Editing an antibody against a Vibrio phage protein

A tyrosine on a helix, with arginines a few positions to either side, marks the site this antibody Fv is modelled to cover. The target is a putative phage transcription regulator from Vibrio, or possibly one domain of it.

Target sequence: MNNQISLISDDDIDAAFLDHADKLPEVTKLWPQDAQALFVHMKANFEKDHDEQKATELALRALLEMSEYGGGMQFYLPKKDTLFIALRDIQIWSLFNGRNVRELSKRFGITQARIYFILGEQRKIEHQRNQPRLF

Starting design: VH: EVQLQQSGAELVRPGALVKLSCKASGFDLEYAVIHWVKQRPEQGLELIGWIAGIDGGTIYDPKFQDKASITADTSSNTAYLQLSSLTSEDTAVYYCARLTPTYTLYWGQGTTLTVSS VL: DIKMTQSPSSMSASLGESVTITCKASRDINNELSWYQQKPWKSPKTLIYYANNLEDGVPSRFSGSGSGQDYSLTISSLESDDTATYYCLQLHEDPGTFGSGTKLELK

Computed backbone of the complex, before any changes:
Amino acid sequence: MNNQISLISDDDIDAAFLDHADKLPEVTKLWPQDAQALFVHMKANFEKDHDEQKATELALRALLEMSEYGGGMQFYLPKKDTLFIALRDIQIWSLFNGRNVRELSKRFGITQARIYFILGEQRKIEHQRNQPRLF
Amino acid sequence: EVQLQQSGAELVRPGALVKLSCKASGFDLEYAVIHWVKQRPEQGLELIGWIAGIDGGTIYDPKFQDKASITADTSSNTAYLQLSSLTSEDTAVYYCARLTPTYTLYWGQGTTLTVSS
Amino acid sequence: DIKMTQSPSSMSASLGESVTITCKASRDINNELSWYQQKPWKSPKTLIYYANNLEDGVPSRFSGSGSGQDYSLTISSLESDDTATYYCLQLHEDPGTFGSGTKLELK
């Protein structure tokens, strides 16, 4: 029996949690149903690109970071479509080569006018990011 | 404050050529898509086509493919609509309009073109 | 080419009435439709974007609805300032297509 658990600081618990995330899958069953569902959903999706152990670690890490950020407060996540639109627009910019607007329009299923608008917005973002530094 | 300032009214003869201008202020034409729209007297709106400032790419409605030429000069922040072989059917108000983030049009004040013998 | 069938072409209504203008697209346009108001001698102005979102500064008596191929603009509690011609615009396919317009007159 380990009596040191009551003497461990919150910082120590955080470190122990991360080091043993792969060994605590059964404790997630004690969590609220919404948290369990989110964990199962994230783990299943991480398993598309990772083994089960890594997927478990990633899913638990994601929940830990959301807990730290949220701190018991309610907040909205962006709708999936909003996030996908932002990622789509970045991808369109990365694929643009100066001559492929018609191809991008067909690939992404939106008008050439929309592609050009997205490129204009992305170019403004890149210009602002690349502003000369003042010493 | 975003503005599109269109050139003044034109009175021209049939068969002539005219070039209408649309000067942008409050935004860079280089990063914009500009539409051109025709409205004949007492009639509806007809989309002519558009130009993108990034590379001068254009698309025209097939009805206007042989009538209209859309260009842009990003150094003067001005878009142009050129109309050729004018007839009385070209008598109209012509609008330029900027494509907005909400995927709508923000309109200039319009230019009246009168084609008269 | 997407055709936009707008109806009615004109209408008369009394102050305080509610009216509905419709646009039907020849294909699904995925809510990429906007509504414009044009008063005499003026440029059109945006009322509704993405089928059902009210443009900033537009009175809440204007509303948009619909999906797929069928879209509507409703003006509740008509005011004299609402005398205008109304147009829908699809931007789902290049270069875009306007409806034929609806002229609204107050009795």

All structures and outcomes here come from computer prediction, with nothing measured. Numbering runs sequentially along each chain rather than by an antibody convention. Binder residues are marked VH or VL, and all others are the target's. Each mutant is compared with the parent sequence, the best design so far.

Mutant 1. VL tyrosine 50 to arginine comes with VL aspartate 94 to serine. The tyrosine, in CDR-L2, hydrogen-bonds to Arg114. The aspartate, in CDR-L3, rests against Thr111 and Gln112 and hydrogen-bonds to the backbone of Gln112 and Ala113. Would the pair be a step backward? Result: Yes, predicted binding worsens greatly. No reliable complex emerges. Arginine may repel Arg114 and serine may fall short of the backbone, but the effects cannot be separated.

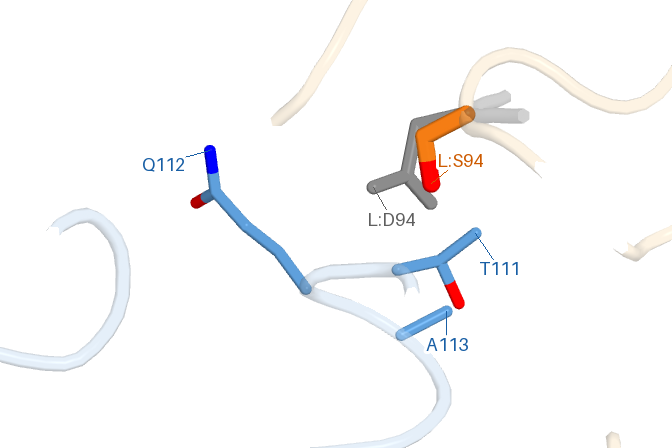
VL aspartate 94 to serine, overlaid on the parent pose near Thr111, Gln112 and Ala113, with the old side chain gray, the new one orange and target residues blue. In every panel, a dashed line is a polar contact in that particular model; only those that persist from model to model count as bonds in the text.

Mutant 2. Would VL aspartate 94 to leucine, alone at that backbone contact, be a gain or a loss? Result: A large predicted loss. The model cannot place the antibody with confidence. Gln112 and Ala113 begin a helix, where exposed backbone NH groups welcome a carboxylate, and leucine cannot accept their hydrogen bonds.

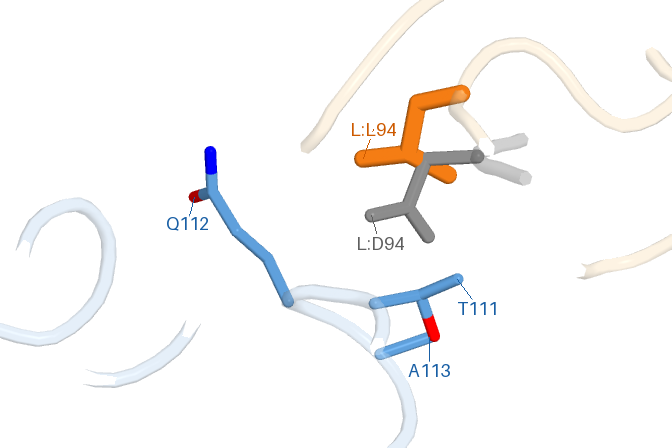
VL aspartate 94 to leucine, with Thr111, Gln112 and Ala113.

Mutant 3. Is VL aspartate 94 to arginine, reversing the charge beside Thr111 and Gln112, an upgrade or a downgrade? Result: A steep downgrade in predicted binding. The docking is again uncertain. A positive hydrogen-bond donor probably suits neither the partly positive start of a helix nor nearby Arg114.

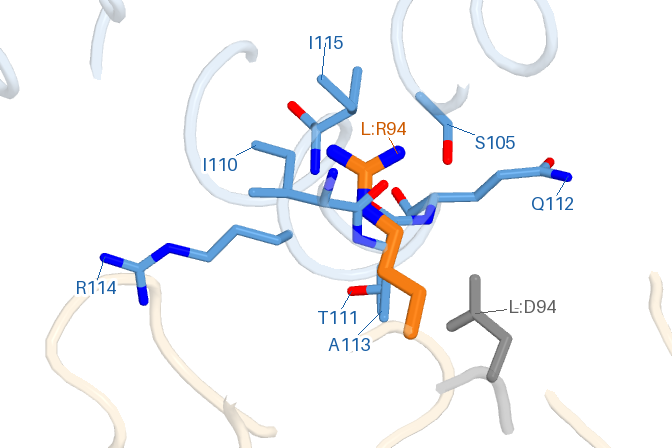
VL aspartate 94 to arginine, overlaid on the parent pose near Thr111, Gln112, Ala113 and Arg114.

Mutant 4. VH glycine 57 to leucine changes a CDR-H2 residue that grazes Tyr116, while VL aspartate 94 to phenylalanine changes the backbone's hydrogen-bond partner. Would this be a step backward? Result: Yes, a long one in the prediction. No trustworthy arrangement is found. Losing the aspartate could suffice, so the leucine's effect is unknown.

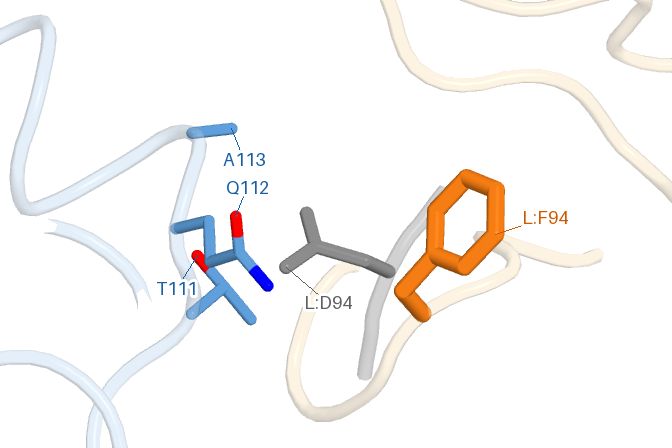
VL aspartate 94 to phenylalanine, overlaid on the parent pose near Thr111, Gln112 and Ala113.

Mutant 5. VH Ile59 in CDR-H2 leans on Gln112. Would isoleucine 59 to leucine be a gain or a loss? Result: Neither one, as computed, and the parent sequence stays. Leucine only brushes Gln112, and VL Asp94 also stops packing there, suggesting that this packing matters little.

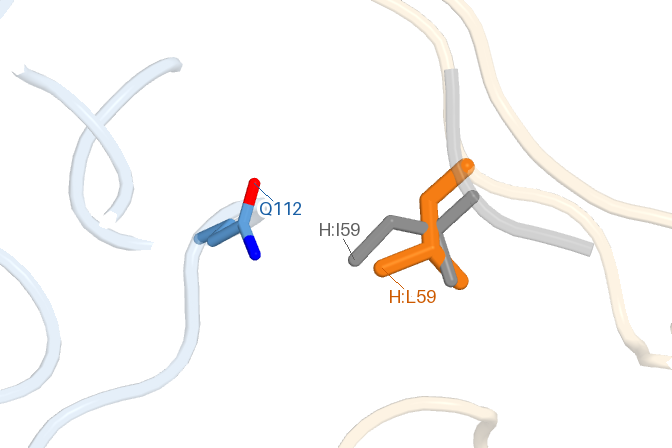
VH isoleucine 59 to leucine, with Gln112.

Mutant 6. VH Tyr31 in CDR-H1 lies across Gly120, Arg123 and Lys124. Is tyrosine 31 to glycine an upgrade or a downgrade? Result: Neither; a predicted sideways move, which is not kept. Glycine scarcely reaches Gly120, while VH Glu30 adds packing to its salt bridge with Arg123. The ring appears dispensable.

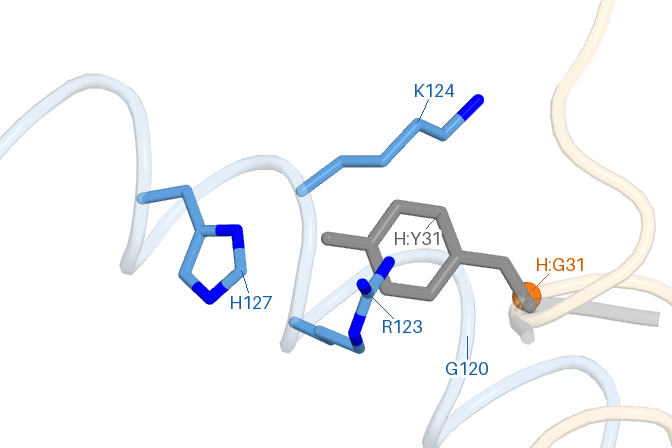
VH tyrosine 31 to glycine, with Gly120, Arg123 and Lys124.

Mutant 7. Would VH tyrosine 31 to arginine, replacing the ring against Arg123 and Lys124, be a step backward? Result: Yes, predicted binding worsens. The model settles on no dependable complex. Since removing the ring is tolerated, repulsion from those two positive residues is the likelier cause.

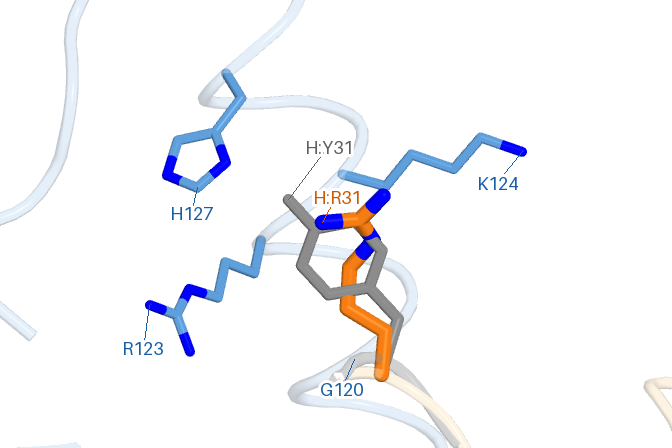
VH tyrosine 31 to arginine, with Gly120, Arg123 and Lys124.

Mutant 8. VH tyrosine 31 to arginine now accompanies VH tryptophan 50 to tyrosine. The tryptophan, in CDR-H2, covers Gln112, Ala113 and Tyr116. Would the pair be a gain or a loss? Result: A heavy predicted loss. The placement is unreliable. The drop exceeds that of the arginine alone, suggesting that tyrosine cannot replace tryptophan's broad surface.

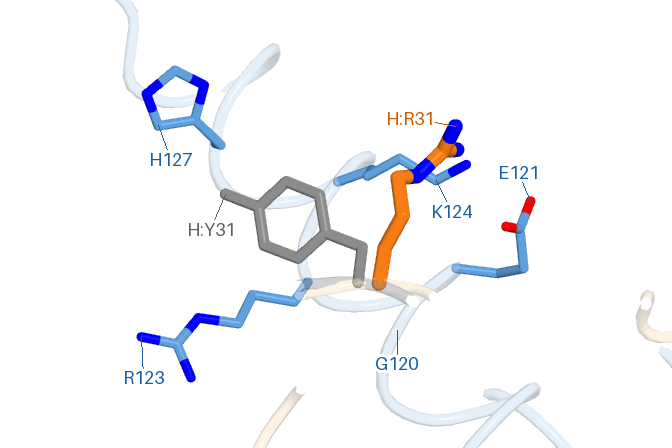
VH tyrosine 31 to arginine, overlaid on the parent pose near Gly120, Glu121, Arg123 and Lys124.

Mutant 9. Is VH tyrosine 31 to aspartate, trading the ring beside Arg123 and Lys124 for an acid, an upgrade or a downgrade? Result: A predicted downgrade. Aspartate touches both and forms a salt bridge with Arg123, but VH Arg98 comes close to like-charged Lys124. VH Ile59, Leu99 and Pro101 lose packing on Gln112, Ala113 and Phe117, respectively. The shift probably costs more than the bridge and other new contacts return.

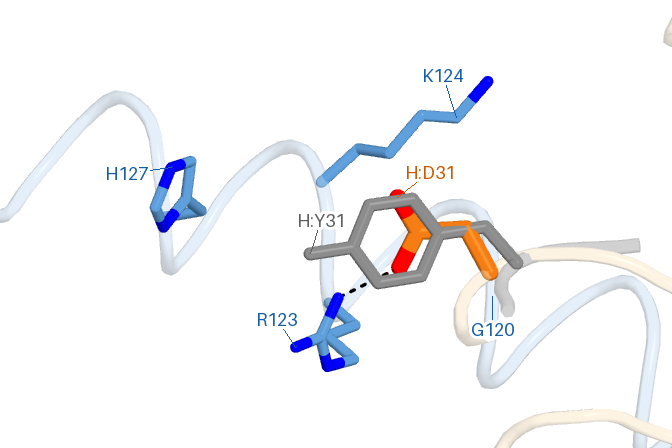
VH tyrosine 31 to aspartate, with Gly120, Arg123 and Lys124.

Mutant 10. VH tyrosine 31 to asparagine, over Gly120, Arg123 and Lys124, joins VH tyrosine 103 to phenylalanine. VH Tyr103, in CDR-H3, hydrogen-bonds to Thr111 and rests on Arg114. Would this be a step backward? Result: No, a predicted step forward, and both edits enter the parent sequence. Asparagine contacts Gly120 and Lys124 and hydrogen-bonds to Arg123, on which VH Glu30 now packs. Phenylalanine keeps Arg114 but gives up the Thr111 bond. A neutral polar group may suit position 31, though neither edit can be credited alone.

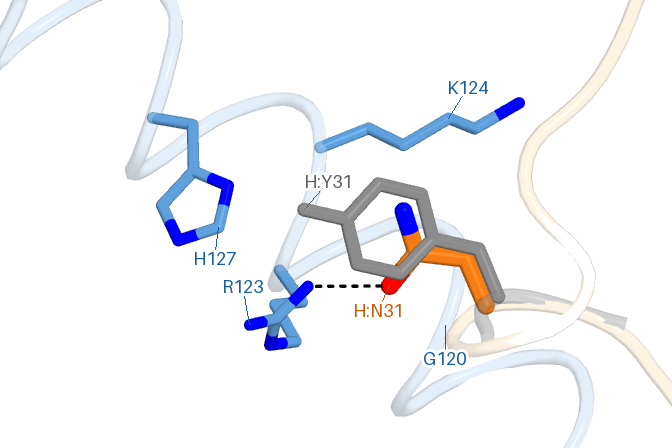
VH tyrosine 31 to asparagine, with Gly120, Arg123 and Lys124.

Mutant 11. VH Ile54 in CDR-H2 now sits against Tyr116, Leu119 and Arg123. Would isoleucine 54 to histidine be a gain or a loss? Result: A loss in predicted binding. Histidine keeps only Arg123, VH Glu30 loses its salt bridge, and VL Asp94 loses its bond to Ala113. The polar ring seems a poor match for this hydrophobic patch.

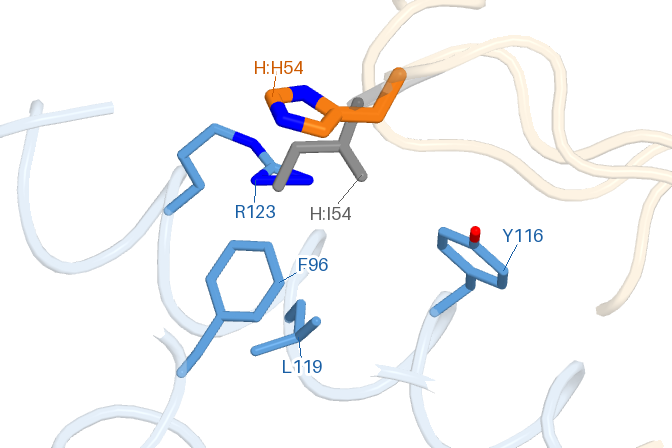
VH isoleucine 54 to histidine, with Phe96, Tyr116, Leu119 and Arg123.

Mutant 12. Is VH isoleucine 54 to glutamate, at the same Tyr116, Leu119 and Arg123 contacts, an upgrade or a downgrade? Result: A computed downgrade. Glutamate touches Phe96 and Tyr116 and pairs with Arg123, but VH Glu30 loses that partner and VH Asn31 leaves Lys124. One salt bridge apparently just replaces another, while the Leu119 contact disappears.

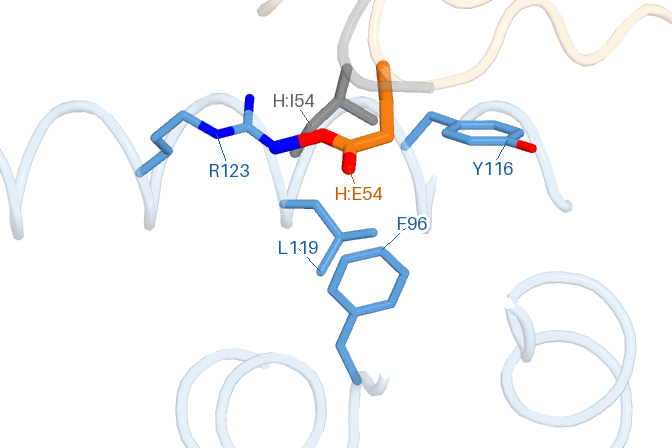
VH isoleucine 54 to glutamate, with Phe96, Tyr116, Leu119 and Arg123.

Mutant 13. VH Ala52 in CDR-H2 touches Tyr116. Would alanine 52 to leucine be a step backward? Result: Yes, predicted binding worsens sharply. No convincing complex remains. There is probably room for little more than a methyl group against the target's ring.

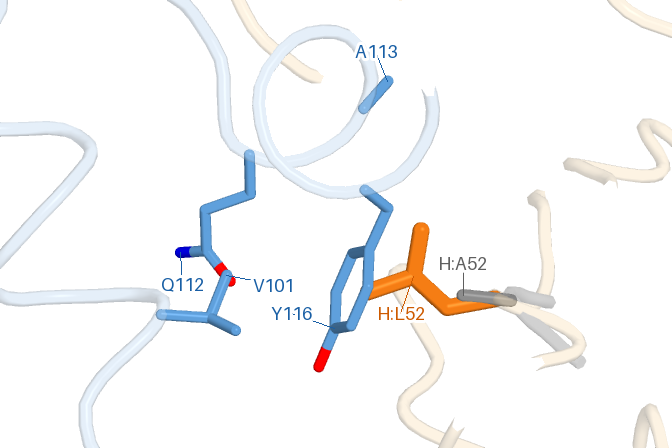
VH alanine 52 to leucine, overlaid on the parent pose near Val101, Gln112, Ala113 and Tyr116.

Mutant 14. Would VH isoleucine 54 to leucine, reshaping the side chain on Tyr116, Leu119 and Arg123, be a gain or a loss? Result: A predicted gain, carried into the parent sequence. Leucine keeps Tyr116 and Leu119 and exchanges Arg123 for Phe96, leaving the VH Glu30 salt bridge intact. Branching farther from the backbone likely fits the hydrophobic patch better.

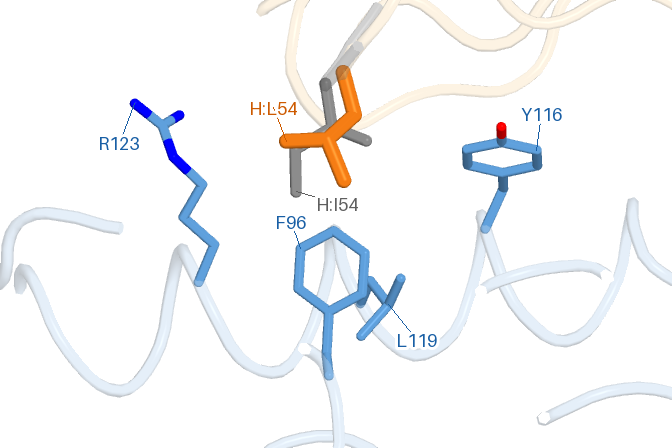
VH isoleucine 54 to leucine, with Phe96, Tyr116, Leu119 and Arg123.

Mutant 15. VH asparagine 31 to tryptophan comes with VH threonine 100 to leucine. The asparagine hydrogen-bonds to Arg123 and touches Gly120 and Lys124; the threonine, in CDR-H3, skims Phe117. Is this an upgrade or a downgrade? Result: A severe predicted downgrade. Tryptophan spreads over Trp93, Leu119, Gly120 and Arg123, and leucine still only skims Phe117. Both the hydrogen bond and the VH Glu30 salt bridge to Arg123 vanish, and VH Val33 leaves Tyr116. Bulk at 31 may displace its neighbors, though either edit could be responsible.

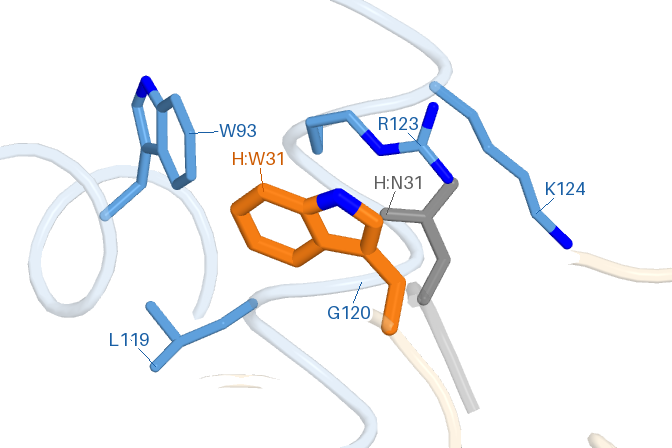
VH asparagine 31 to tryptophan, with Trp93, Leu119, Gly120, Arg123 and Lys124.

Mutant 16. VH leucine 99 to tyrosine joins VH proline 101 to glutamate in CDR-H3. Both old residues touch Phe117, and the leucine also touches Ala113. Would this be a step backward? Result: No, a step forward in predicted binding, and the parent sequence takes both. Those contacts persist, and tyrosine adds packing and a hydrogen bond to Arg114. The backbones of VH Thr100 and Glu101 also bond to Arg114, while VL Tyr50 lets go. Enclosing that arginine probably helps, but each edit's share is unknown.

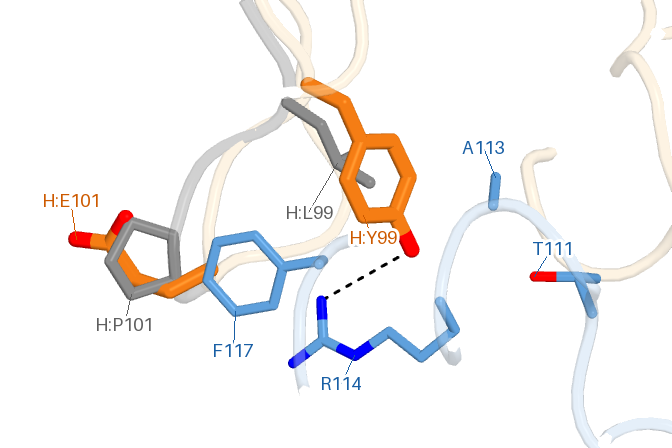
VH leucine 99 to tyrosine and proline 101 to glutamate, with Thr111, Ala113, Arg114 and Phe117.

Mutant 17. VH tyrosine 99 to leucine comes with VL aspartate 94 to glutamine. The tyrosine contacts Ala113, Arg114 and Phe117; the aspartate touches Thr111 and bonds to the Gln112 backbone. Would this be a gain or a loss? Result: A large predicted loss. Leucine keeps only Ala113, and the CDR-H3 backbone bonds to Arg114 disappear, although VL Glu32 and Tyr50 engage it instead. Glutamine retains the Gln112 bond but lacks a charge. Either change could explain the drop.

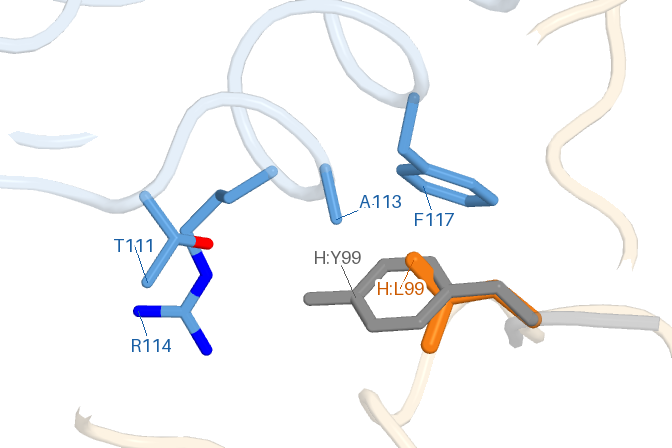
VH tyrosine 99 to leucine, with Thr111, Ala113, Arg114 and Phe117.

The best design is mutant 16, which carries VH Asn31, Leu54, Tyr99, Glu101 and Phe103. Its interface is confidently modelled, and its predicted binding is far better than the starting design's.

Final design: VH: EVQLQQSGAELVRPGALVKLSCKASGFDLENAVIHWVKQRPEQGLELIGWIAGLDGGTIYDPKFQDKASITADTSSNTAYLQLSSLTSEDTAVYYCARYTETFTLYWGQGTTLTVSS VL: DIKMTQSPSSMSASLGESVTITCKASRDINNELSWYQQKPWKSPKTLIYYANNLEDGVPSRFSGSGSGQDYSLTISSLESDDTATYYCLQLHEDPGTFGSGTKLELK

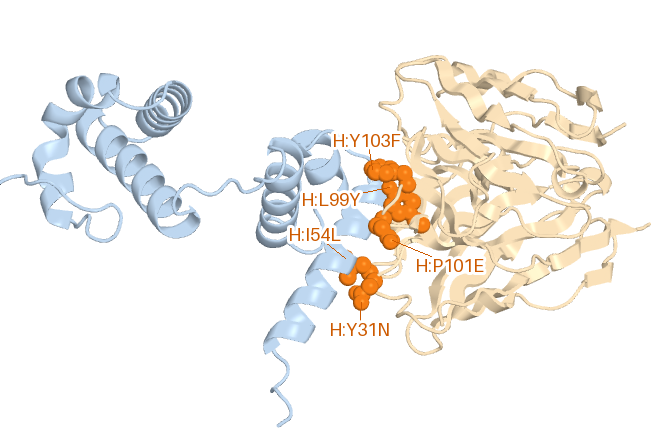
The final complex, with the target pale blue, the binder pale orange and side chains that differ from the start as orange spheres.

What does this target want from a binder? The predictions favor aspartate at VL 94, where it can cap the helix beginning at Gln112. Around Tyr116 they favor a broad tryptophan at VH 50, a small alanine at VH 52 and a leucine at VH 54 that reaches Phe96 and Leu119. Along Arg114 and Phe117 they favor VH Tyr99 together with Glu101, with the loop's backbone supplying hydrogen bonds. Near Arg123 they favor the VH Glu30 salt bridge and a compact, neutral Asn31, adopted together with VH Phe103.

The predictions discourage replacing VL Asp94, enlarging VH Ala52, putting polar side chains at VH 54 and placing either charge at VH 31. Even beside the target's arginines, a new salt bridge is not expected to help if it displaces existing contacts.